Researcher: How does the starting design sit on its target, a bacterial lipocalin-like domain-containing protein?

Target: MPTLDGVWKLEREAGALPPFGLSKRIFGDGGWTLVGGVPAAYFRVQRRAGEGATLDYLGWPVKDELTPRADGSWAGRGLVAGREFCRFRLTRDPT

Starting minibinder: QDLEEIEEKIEELEEQLPDVEEFLELLAEAFPELVKKMPAHGGDPEYGKANYEYYQQALQQIAVFAIIYAAYYRYLVRELERLRRELRRRRA

Folding the sequences together gives this model.
């Protein structure tokens, strides 16, 4: 089972992902999306059956759906009200 | 940076604008819907308090997303203006 714990850099693959040095810090069943290293939004981590995960932002219908990739990165889909608004890749921050 | 690289960057940024505008529209739709769901103060204070705190947190996160995406929109507009000026300069 690939782990999500740690610090991840986001790279945009499609759609509306802000270019402001986004990262995620994930530990256990929760985490933060950070903007320029500053915590901006909290989410809960829900592991799906199989290897995927959902990041559930509190209180409104924004979610990230994550799928592990063989190279240790994760493919991400940002959803708002069930509609994909961006796609991104999570890669390990090398520090 | 050659002219072709500038033109490609312009196109990439132009493709993002409709997506950012749509996200901002969805945020604008979500805010009043969450306000409608914020519980009225009724006869059961424990029910009303728990739901109020939940929706207050949701409104705070909507505000954060709105700030980030408004900054993103402004970034796209400013960067496109800069690149278009550079393109004109190089053709002069």
């Amino acid at each position: 089972m690939p782990t999500l714990d740690g610090v991840w850099k986001l790279e945009r693959e499609a759609g509306a992902l802000p270019p402001f040095g986004l990262s995620k810090r994930i530990f256990g069943d929760g985490g933060w999306t950070l903007v320029g290293g500053v915590p901006a939004a909290y989410f809960r981590v829900q592991r799906r059956a199989g290897e995927g995960a959902t990041l559930d932002y509190l209180g409104w219908p924004v979610k990230d759906e994550l799928t592990p990739r063989a190279d240790g990165s994760w493919a991400g889909r940002g959803l708002v009200a069930g509609r994909e608004f961006c796609r991104f890749r999570l890669t390990r921050d090398p520090t | 940076q050659d002219l072709e690289e500038i033109e490609e960057k312009i196109e990439e940024l132009e493709e993002q604008l409709p997506d950012v505008e749509e996200f901002l529209e969805l945020l604008a739709e979500a805010f009043p819907e969450l306000v409608k769901k914020m519980p009225a103060h009724g006869g059961d204070p424990e029910y009303g308090k728990a739901n109020y705190e939940y929706y207050q947190q949701a409104l705070q996160q909507i505000a954060v997303f709105a700030i980030i995406y408004a900054a993103y929109y402004r970034y796209l507009v400013r960067e496109l203006e800069r690149l278009r000026r550079e393109l004109r300069r190089r053709r002069a």

Modeller: It binds through two helices in the model. The first meets target R12, W60, V80 and R83. The second lays Y69, Y72 and Y75 along the target loop from A16 to F20, with Q61 and F65 near target A41. All structures and outcomes here are computed by prediction, and none is measured.

Researcher: Take L to A at position 34 and Y to H at position 72. L34 grazes target G59 and W60; Y72 lines the target loop and hydrogen-bonds to its L17 backbone.

Modeller: Predicted binding is much weaker, with no reliable placement of the binder. Histidine may be too small to cover the loop, though both edits could contribute.

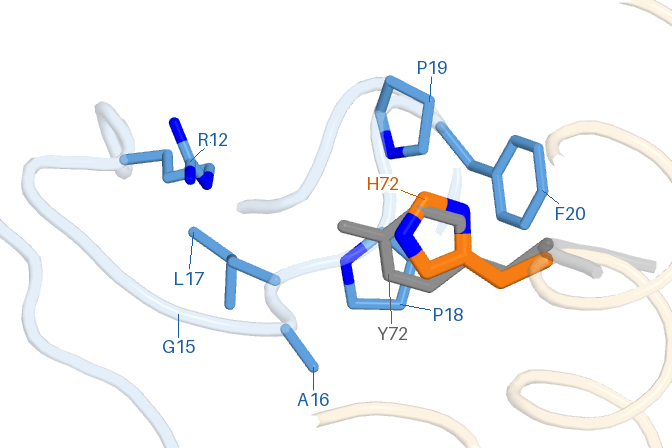
Y to H at position 72 beside target A16 to F20, with the old side chain gray, the new one orange and target residues blue. In every panel, a dashed line is a polar contact in that particular model; the discussion ignores those that don't recur across predictions.

Researcher: What about E to M at position 12, Q to H at 61 and F to M at 65? E12 pairs with target R12, Q61 bonds to the target's Y42 backbone, and F65 touches target A41, Y57 and W60.

Modeller: This mutant comes out far behind in the prediction, its pose uncertain. Losing a charge pair and an aromatic ring could both matter.

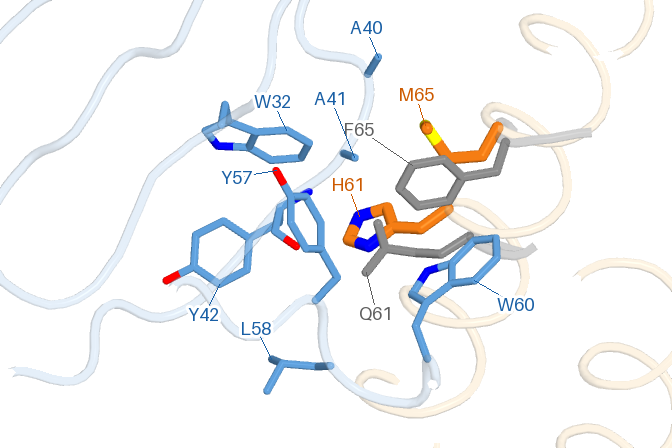
Q to H at position 61 and F to M at 65, near target A41, Y42 and W60.

Researcher: And D to T at position 19, L to M at 26 and A to L at 58? The originals touch target G15 and A16, V80, and G59, respectively.

Modeller: It is predicted to bind much worse, without a dependable pose. Leucine might crowd target G59, but the edits cannot be separated.

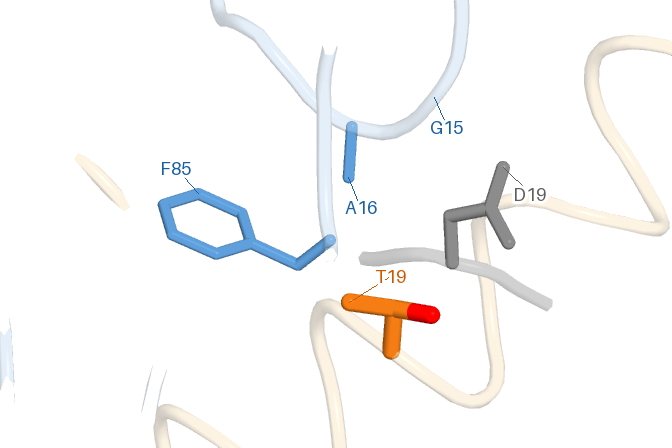
D to T at position 19, near target G15 and A16.

Researcher: Consider E to A at position 22, which pairs with target R83, and Y to L at the loop-lining position 72.

Modeller: Together they are predicted to destabilize the complex greatly, leaving its arrangement unclear. Alanine cannot form a salt bridge, and leucine lacks tyrosine's flat ring and hydroxyl; either may hurt.

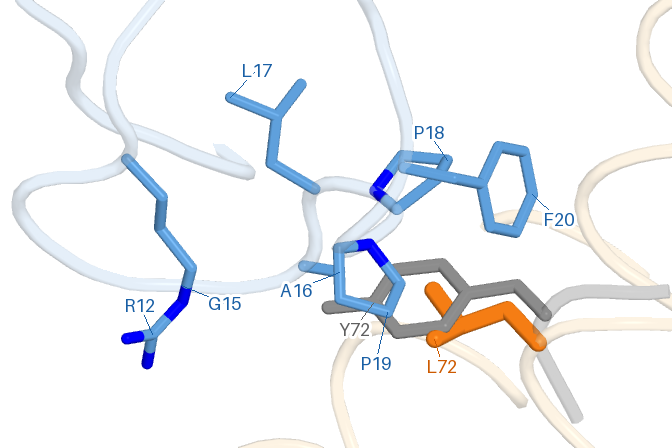
Y to L at position 72, beside target A16 to F20.

Researcher: How about V to A at position 64 and Y to H at 69? V64 touches target A40; Y69 contacts target A16, P18 and F85 and hydrogen-bonds to that alanine's backbone.

Modeller: Predicted binding is far weaker, and no trustworthy pose emerges. Both replacements are smaller, and histidine may fall short of the backbone.

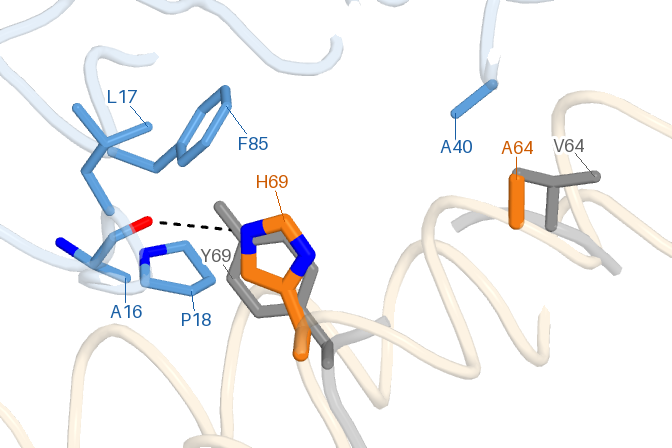
Y to H at position 69 and V to A at 64, near target A16, P18 and A40.

Researcher: Next come H to Y at position 41 and G to N at 43. Neither original touches the target consistently.

Modeller: The mutant comes out ahead in the prediction and becomes the baseline. The new residues also stay clear of the target, while binder Q61 picks up target L58. Any effect is probably indirect; the contacts do not explain it.

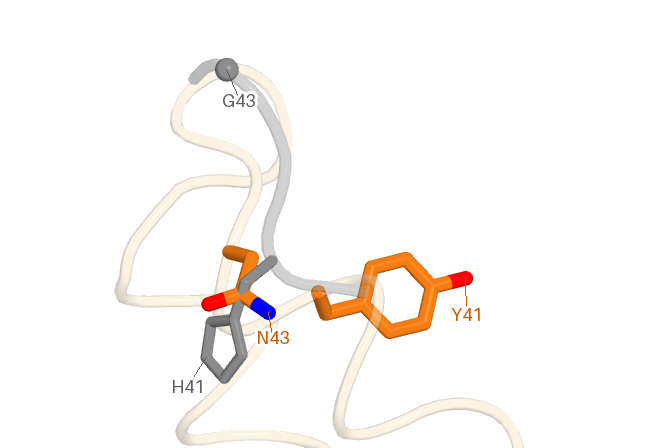
H to Y at position 41 and G to N at 43, with the old binder laid onto the new pose and no target residue close enough to draw.

Researcher: What of A to I at position 30 and P to E at 39, both without lasting target contacts?

Modeller: Predicted binding is essentially unchanged, so the baseline stays. I30 reaches target P61 and binder L34 meets target W60, but contacts with target Y57, L58 and V62 disappear, perhaps offsetting the gain.

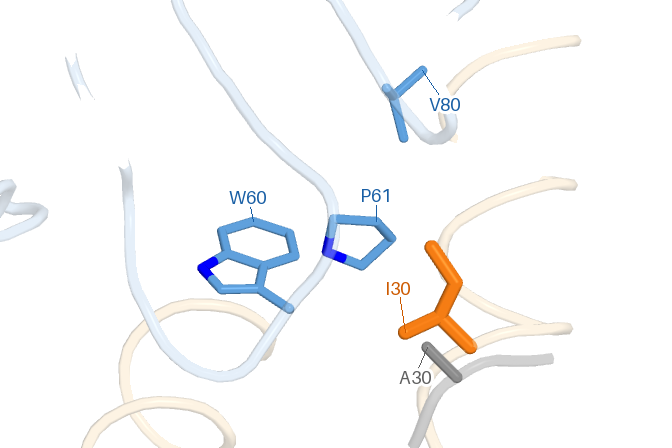
A to I at position 30, near target W60, P61 and V80.

Researcher: Take L to M at position 26, L to Y at 27 and A to N at 58. These rest on target V80, W60, and L58 and G59, respectively.

Modeller: This one is predicted to bind worse. M26 adds target R83, Y27 trades target W60 for V62 and V80, and N58 only brushes target L58. The salt bridge to target R12 also goes, suggesting that the larger residues shift the fit.

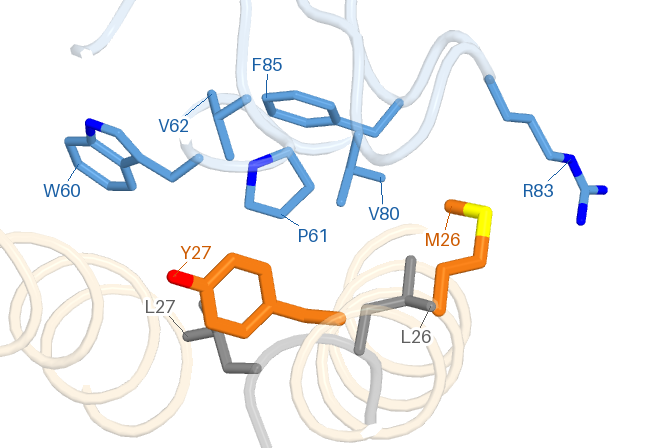
L to M at position 26 and L to Y at 27, near target W60, V62, V80 and R83.

Researcher: Now E to D at position 12, A to I at 30 and Y to W at 75. E12 pairs with target R12, A30 lacks a regular partner, and Y75 touches target P19.

Modeller: Predicted binding is stronger, and all three enter the baseline. D12 keeps the salt bridge, I30 meets target P61, and W75 covers target P19 and F20. Binder Q61 also bonds to the target's Y57 backbone. The broader ring plausibly suits the hydrophobic loop, though no edit is isolated.

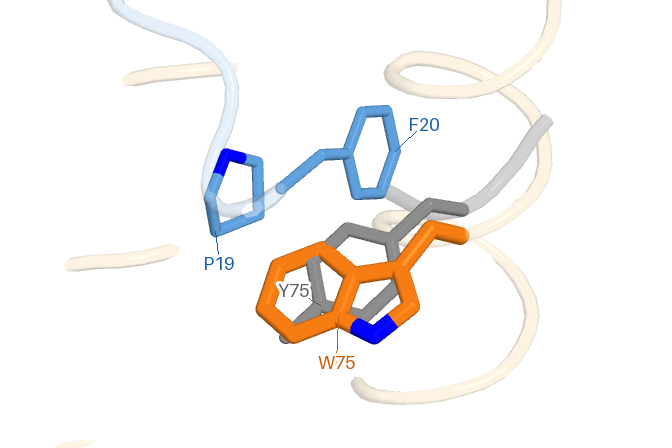
Y to W at position 75, beside target P19 and F20.

Researcher: What about F to M at position 23, Y to A at 69 and Y to S at 72? F23 sits against target V80 and F85, and both tyrosines bond to the loop backbone.

Modeller: They are predicted to destabilize the complex severely, and the pose is unresolved. Removing three aromatic rings probably strips away too much packing surface.

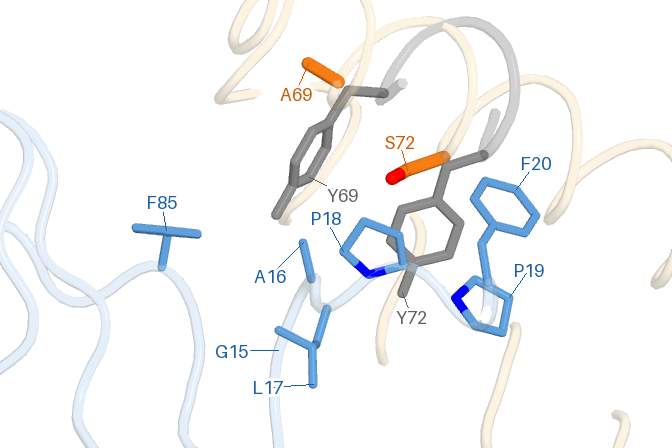
Y to S at position 72 and Y to A at 69, laid onto the earlier pose beside target A16 to F20.

Researcher: And I to V at position 62, against target W60, with Y to N at 69, against target A16 and P18?

Modeller: The pair comes out far behind in the prediction, with no convincing placement. Both side chains shorten, possibly leaving gaps at two patches.

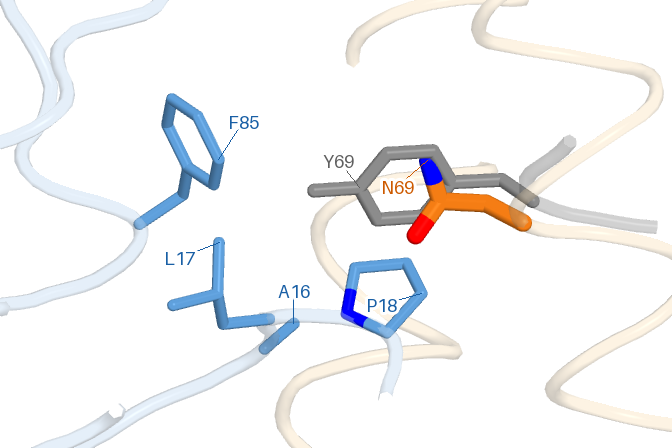
Y to N at position 69, near target A16 and P18.

Researcher: Consider D to E at position 19 and Y to H at 69. Both originals touch target A16, Y69 through a hydrogen bond too.

Modeller: Predicted binding is much weaker. E19 adds target G15, but H69 retains only target P18, and binder A58 and Q61 leave target W60. The missing backbone bond fits the idea that tyrosine's reach matters.

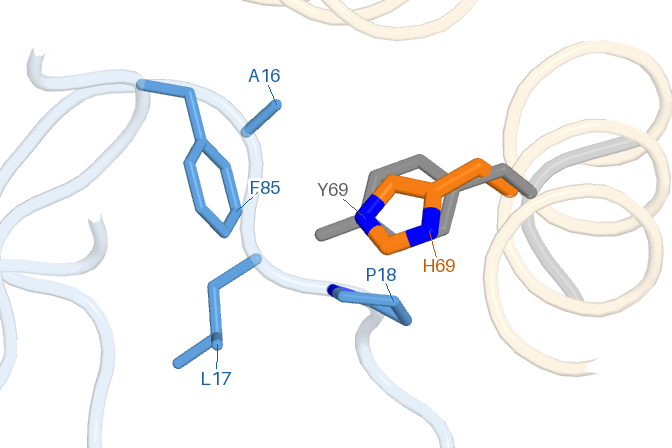
Y to H at position 69, near target A16, P18 and F85.

Researcher: How about Y to Q at position 72 and W to Y at 75? Both currently cover target P19 and F20.

Modeller: The mutant is predicted to bind far worse, and its position is uncertain. Earlier baselines accommodate Y75, so suspicion falls mainly on glutamine, which offers no ring for the prolines.

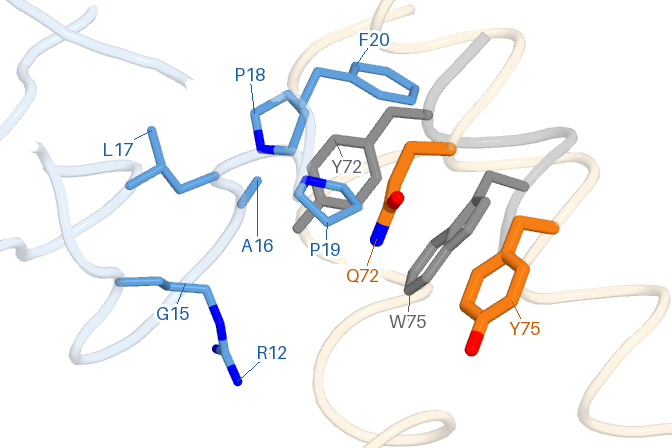
Y to Q at position 72 and W to Y at 75, beside target A16 to F20.

Researcher: Take F to D at position 65, against target A41 and W60, and Y to N at 72, along the loop.

Modeller: These are predicted to destabilize the complex greatly, with no credible pose. Small polar groups probably suit these nonpolar surfaces poorly, and burying aspartate's charge would be costly.

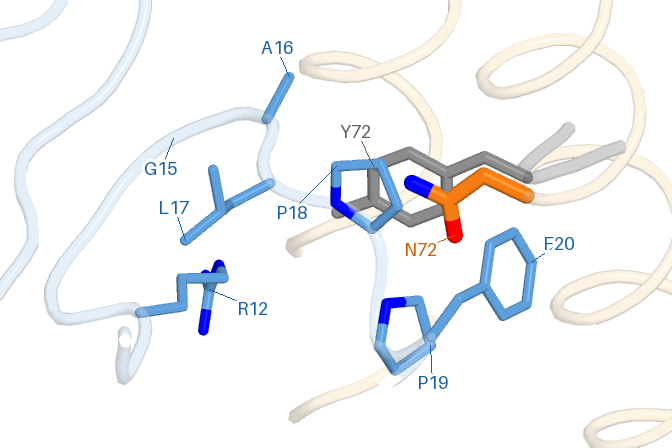
Y to N at position 72, beside target A16 to F20.

Researcher: What of Q to E at position 16, touching target R12, and Y to R at 69, touching target A16 and P18?

Modeller: Predicted binding is far weaker, with no settled arrangement. Glutamate could in principle pair with target R12, so a flexible, charged residue replacing Y69 seems the likelier problem.

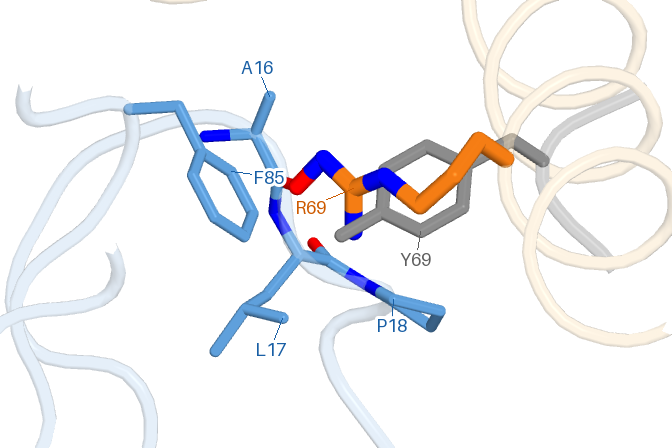
Y to R at position 69, near target A16, P18 and F85.

Researcher: And Y to K at position 69, A to G at 71 and Y to I at 72? The tyrosines hold the loop, and A71 meets target F20.

Modeller: This comes out far behind in the prediction and has no reliable pose. Both rings and their hydroxyls are gone, and glycine may loosen the helix.

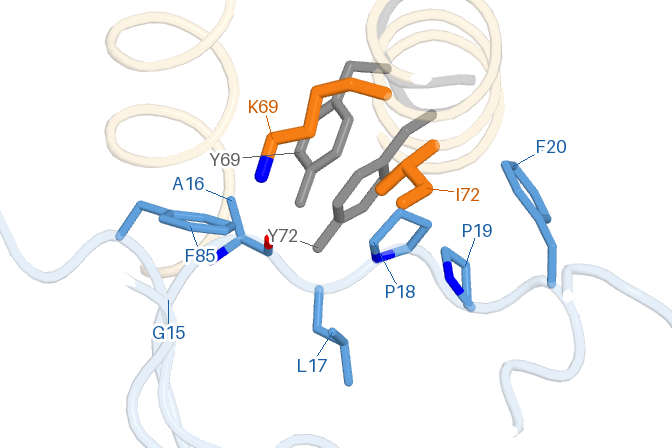
Y to I at position 72 and Y to K at 69, laid onto the earlier pose beside target A16 to F20.

Researcher: Consider L to E at position 26 and A to G at 58. L26 only skims target V80 and R83; A58 rests on target G59 and W60.

Modeller: The mutant is predicted to bind better, and both edits join the baseline. E26 packs against target V80 and forms a salt bridge with target R83. G58 makes only light contact, while binder Q57 gains a hydrogen bond to the target's L58 backbone and binder Q61 switches its bond to target W60. Charge pairing may help, as may the room glycine leaves.

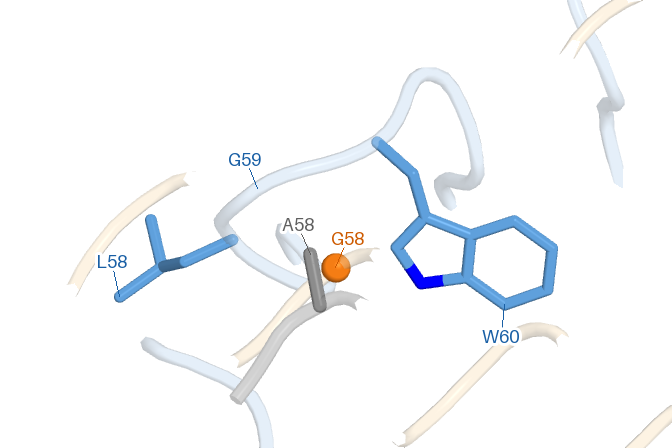
A to G at position 58, near target L58, G59 and W60.

Researcher: Now L to F at position 27, against target W60, and M to Y at 38, which has no persistent contact.

Modeller: Predicted binding is much weaker. F27 still touches target W60 and Y38 bonds to the target's G59 backbone, but binder Q57 and Q61 lose their recently gained hydrogen bonds. The added bulk may displace them.

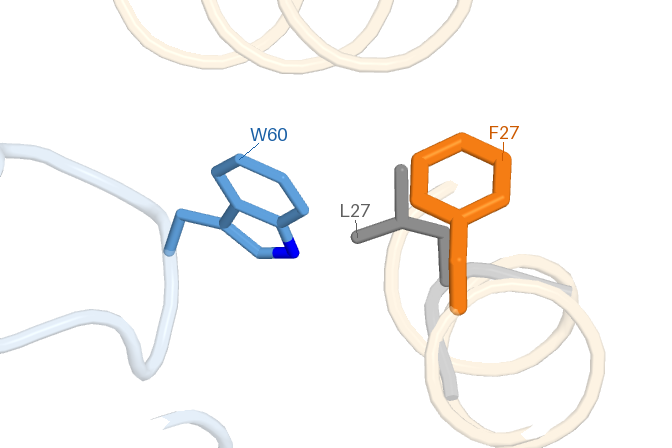
L to F at position 27, beside target W60.

Researcher: What about F to L at position 23, on target V80 and F85, and Y to N at 69, on target A16 and P18?

Modeller: It is predicted to bind far worse. L23 swaps target V80 for A16, and N69 loses the backbone bond, merely grazing target P18. The Q57 and Q61 bonds on the binder also vanish, suggesting that the smaller residues unsettle the wider interface.

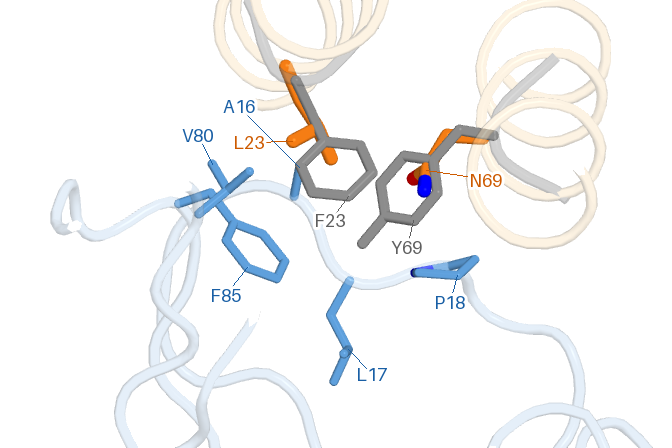
F to L at position 23 and Y to N at 69, near target A16, P18, V80 and F85.

Researcher: Which design is best overall?

Modeller: The baseline carrying D12, E26, I30, Y41, N43, G58 and W75. Its predicted binding is much stronger than the start's, and its interface is modelled with confidence.

Final design: QDLEEIEEKIEDLEEQLPDVEEFLEELAEIFPELVKKMPAYGNDPEYGKANYEYYQQGLQQIAVFAIIYAAYYRWLVRELERLRRELRRRRA

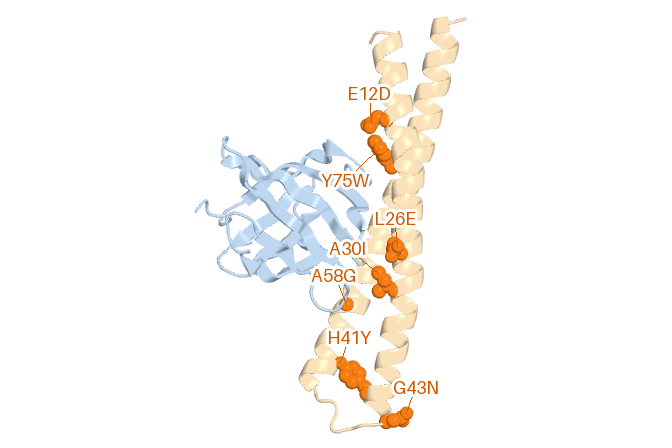
The final complex, with the target pale blue, the binder pale orange and side chains that differ from the start as orange spheres.

Researcher: What does this target want from a binder?

Modeller: The predictions favor aromatic rings along the target's A16 to F20 loop: Y69 and Y72 for packing and backbone hydrogen bonds, with W75 beside them. They favor hydrophobic binder residues at 27, 34, 62 and 65 around target W60, F23 against target V80 and F85, and I30 against target P61. Acidic residues at binder positions 12 and 26 complement target R12 and R83, while binder Q57 and Q61 supply hydrogen bonds around a small residue at 58.

Avoid added bulk at 27 or 58, loss of the rings at 23 or 65, and especially replacement of Y69 or Y72. Every mutant lacking either tyrosine is predicted to bind far worse, although each also carries other edits, so individual contributions remain inferences.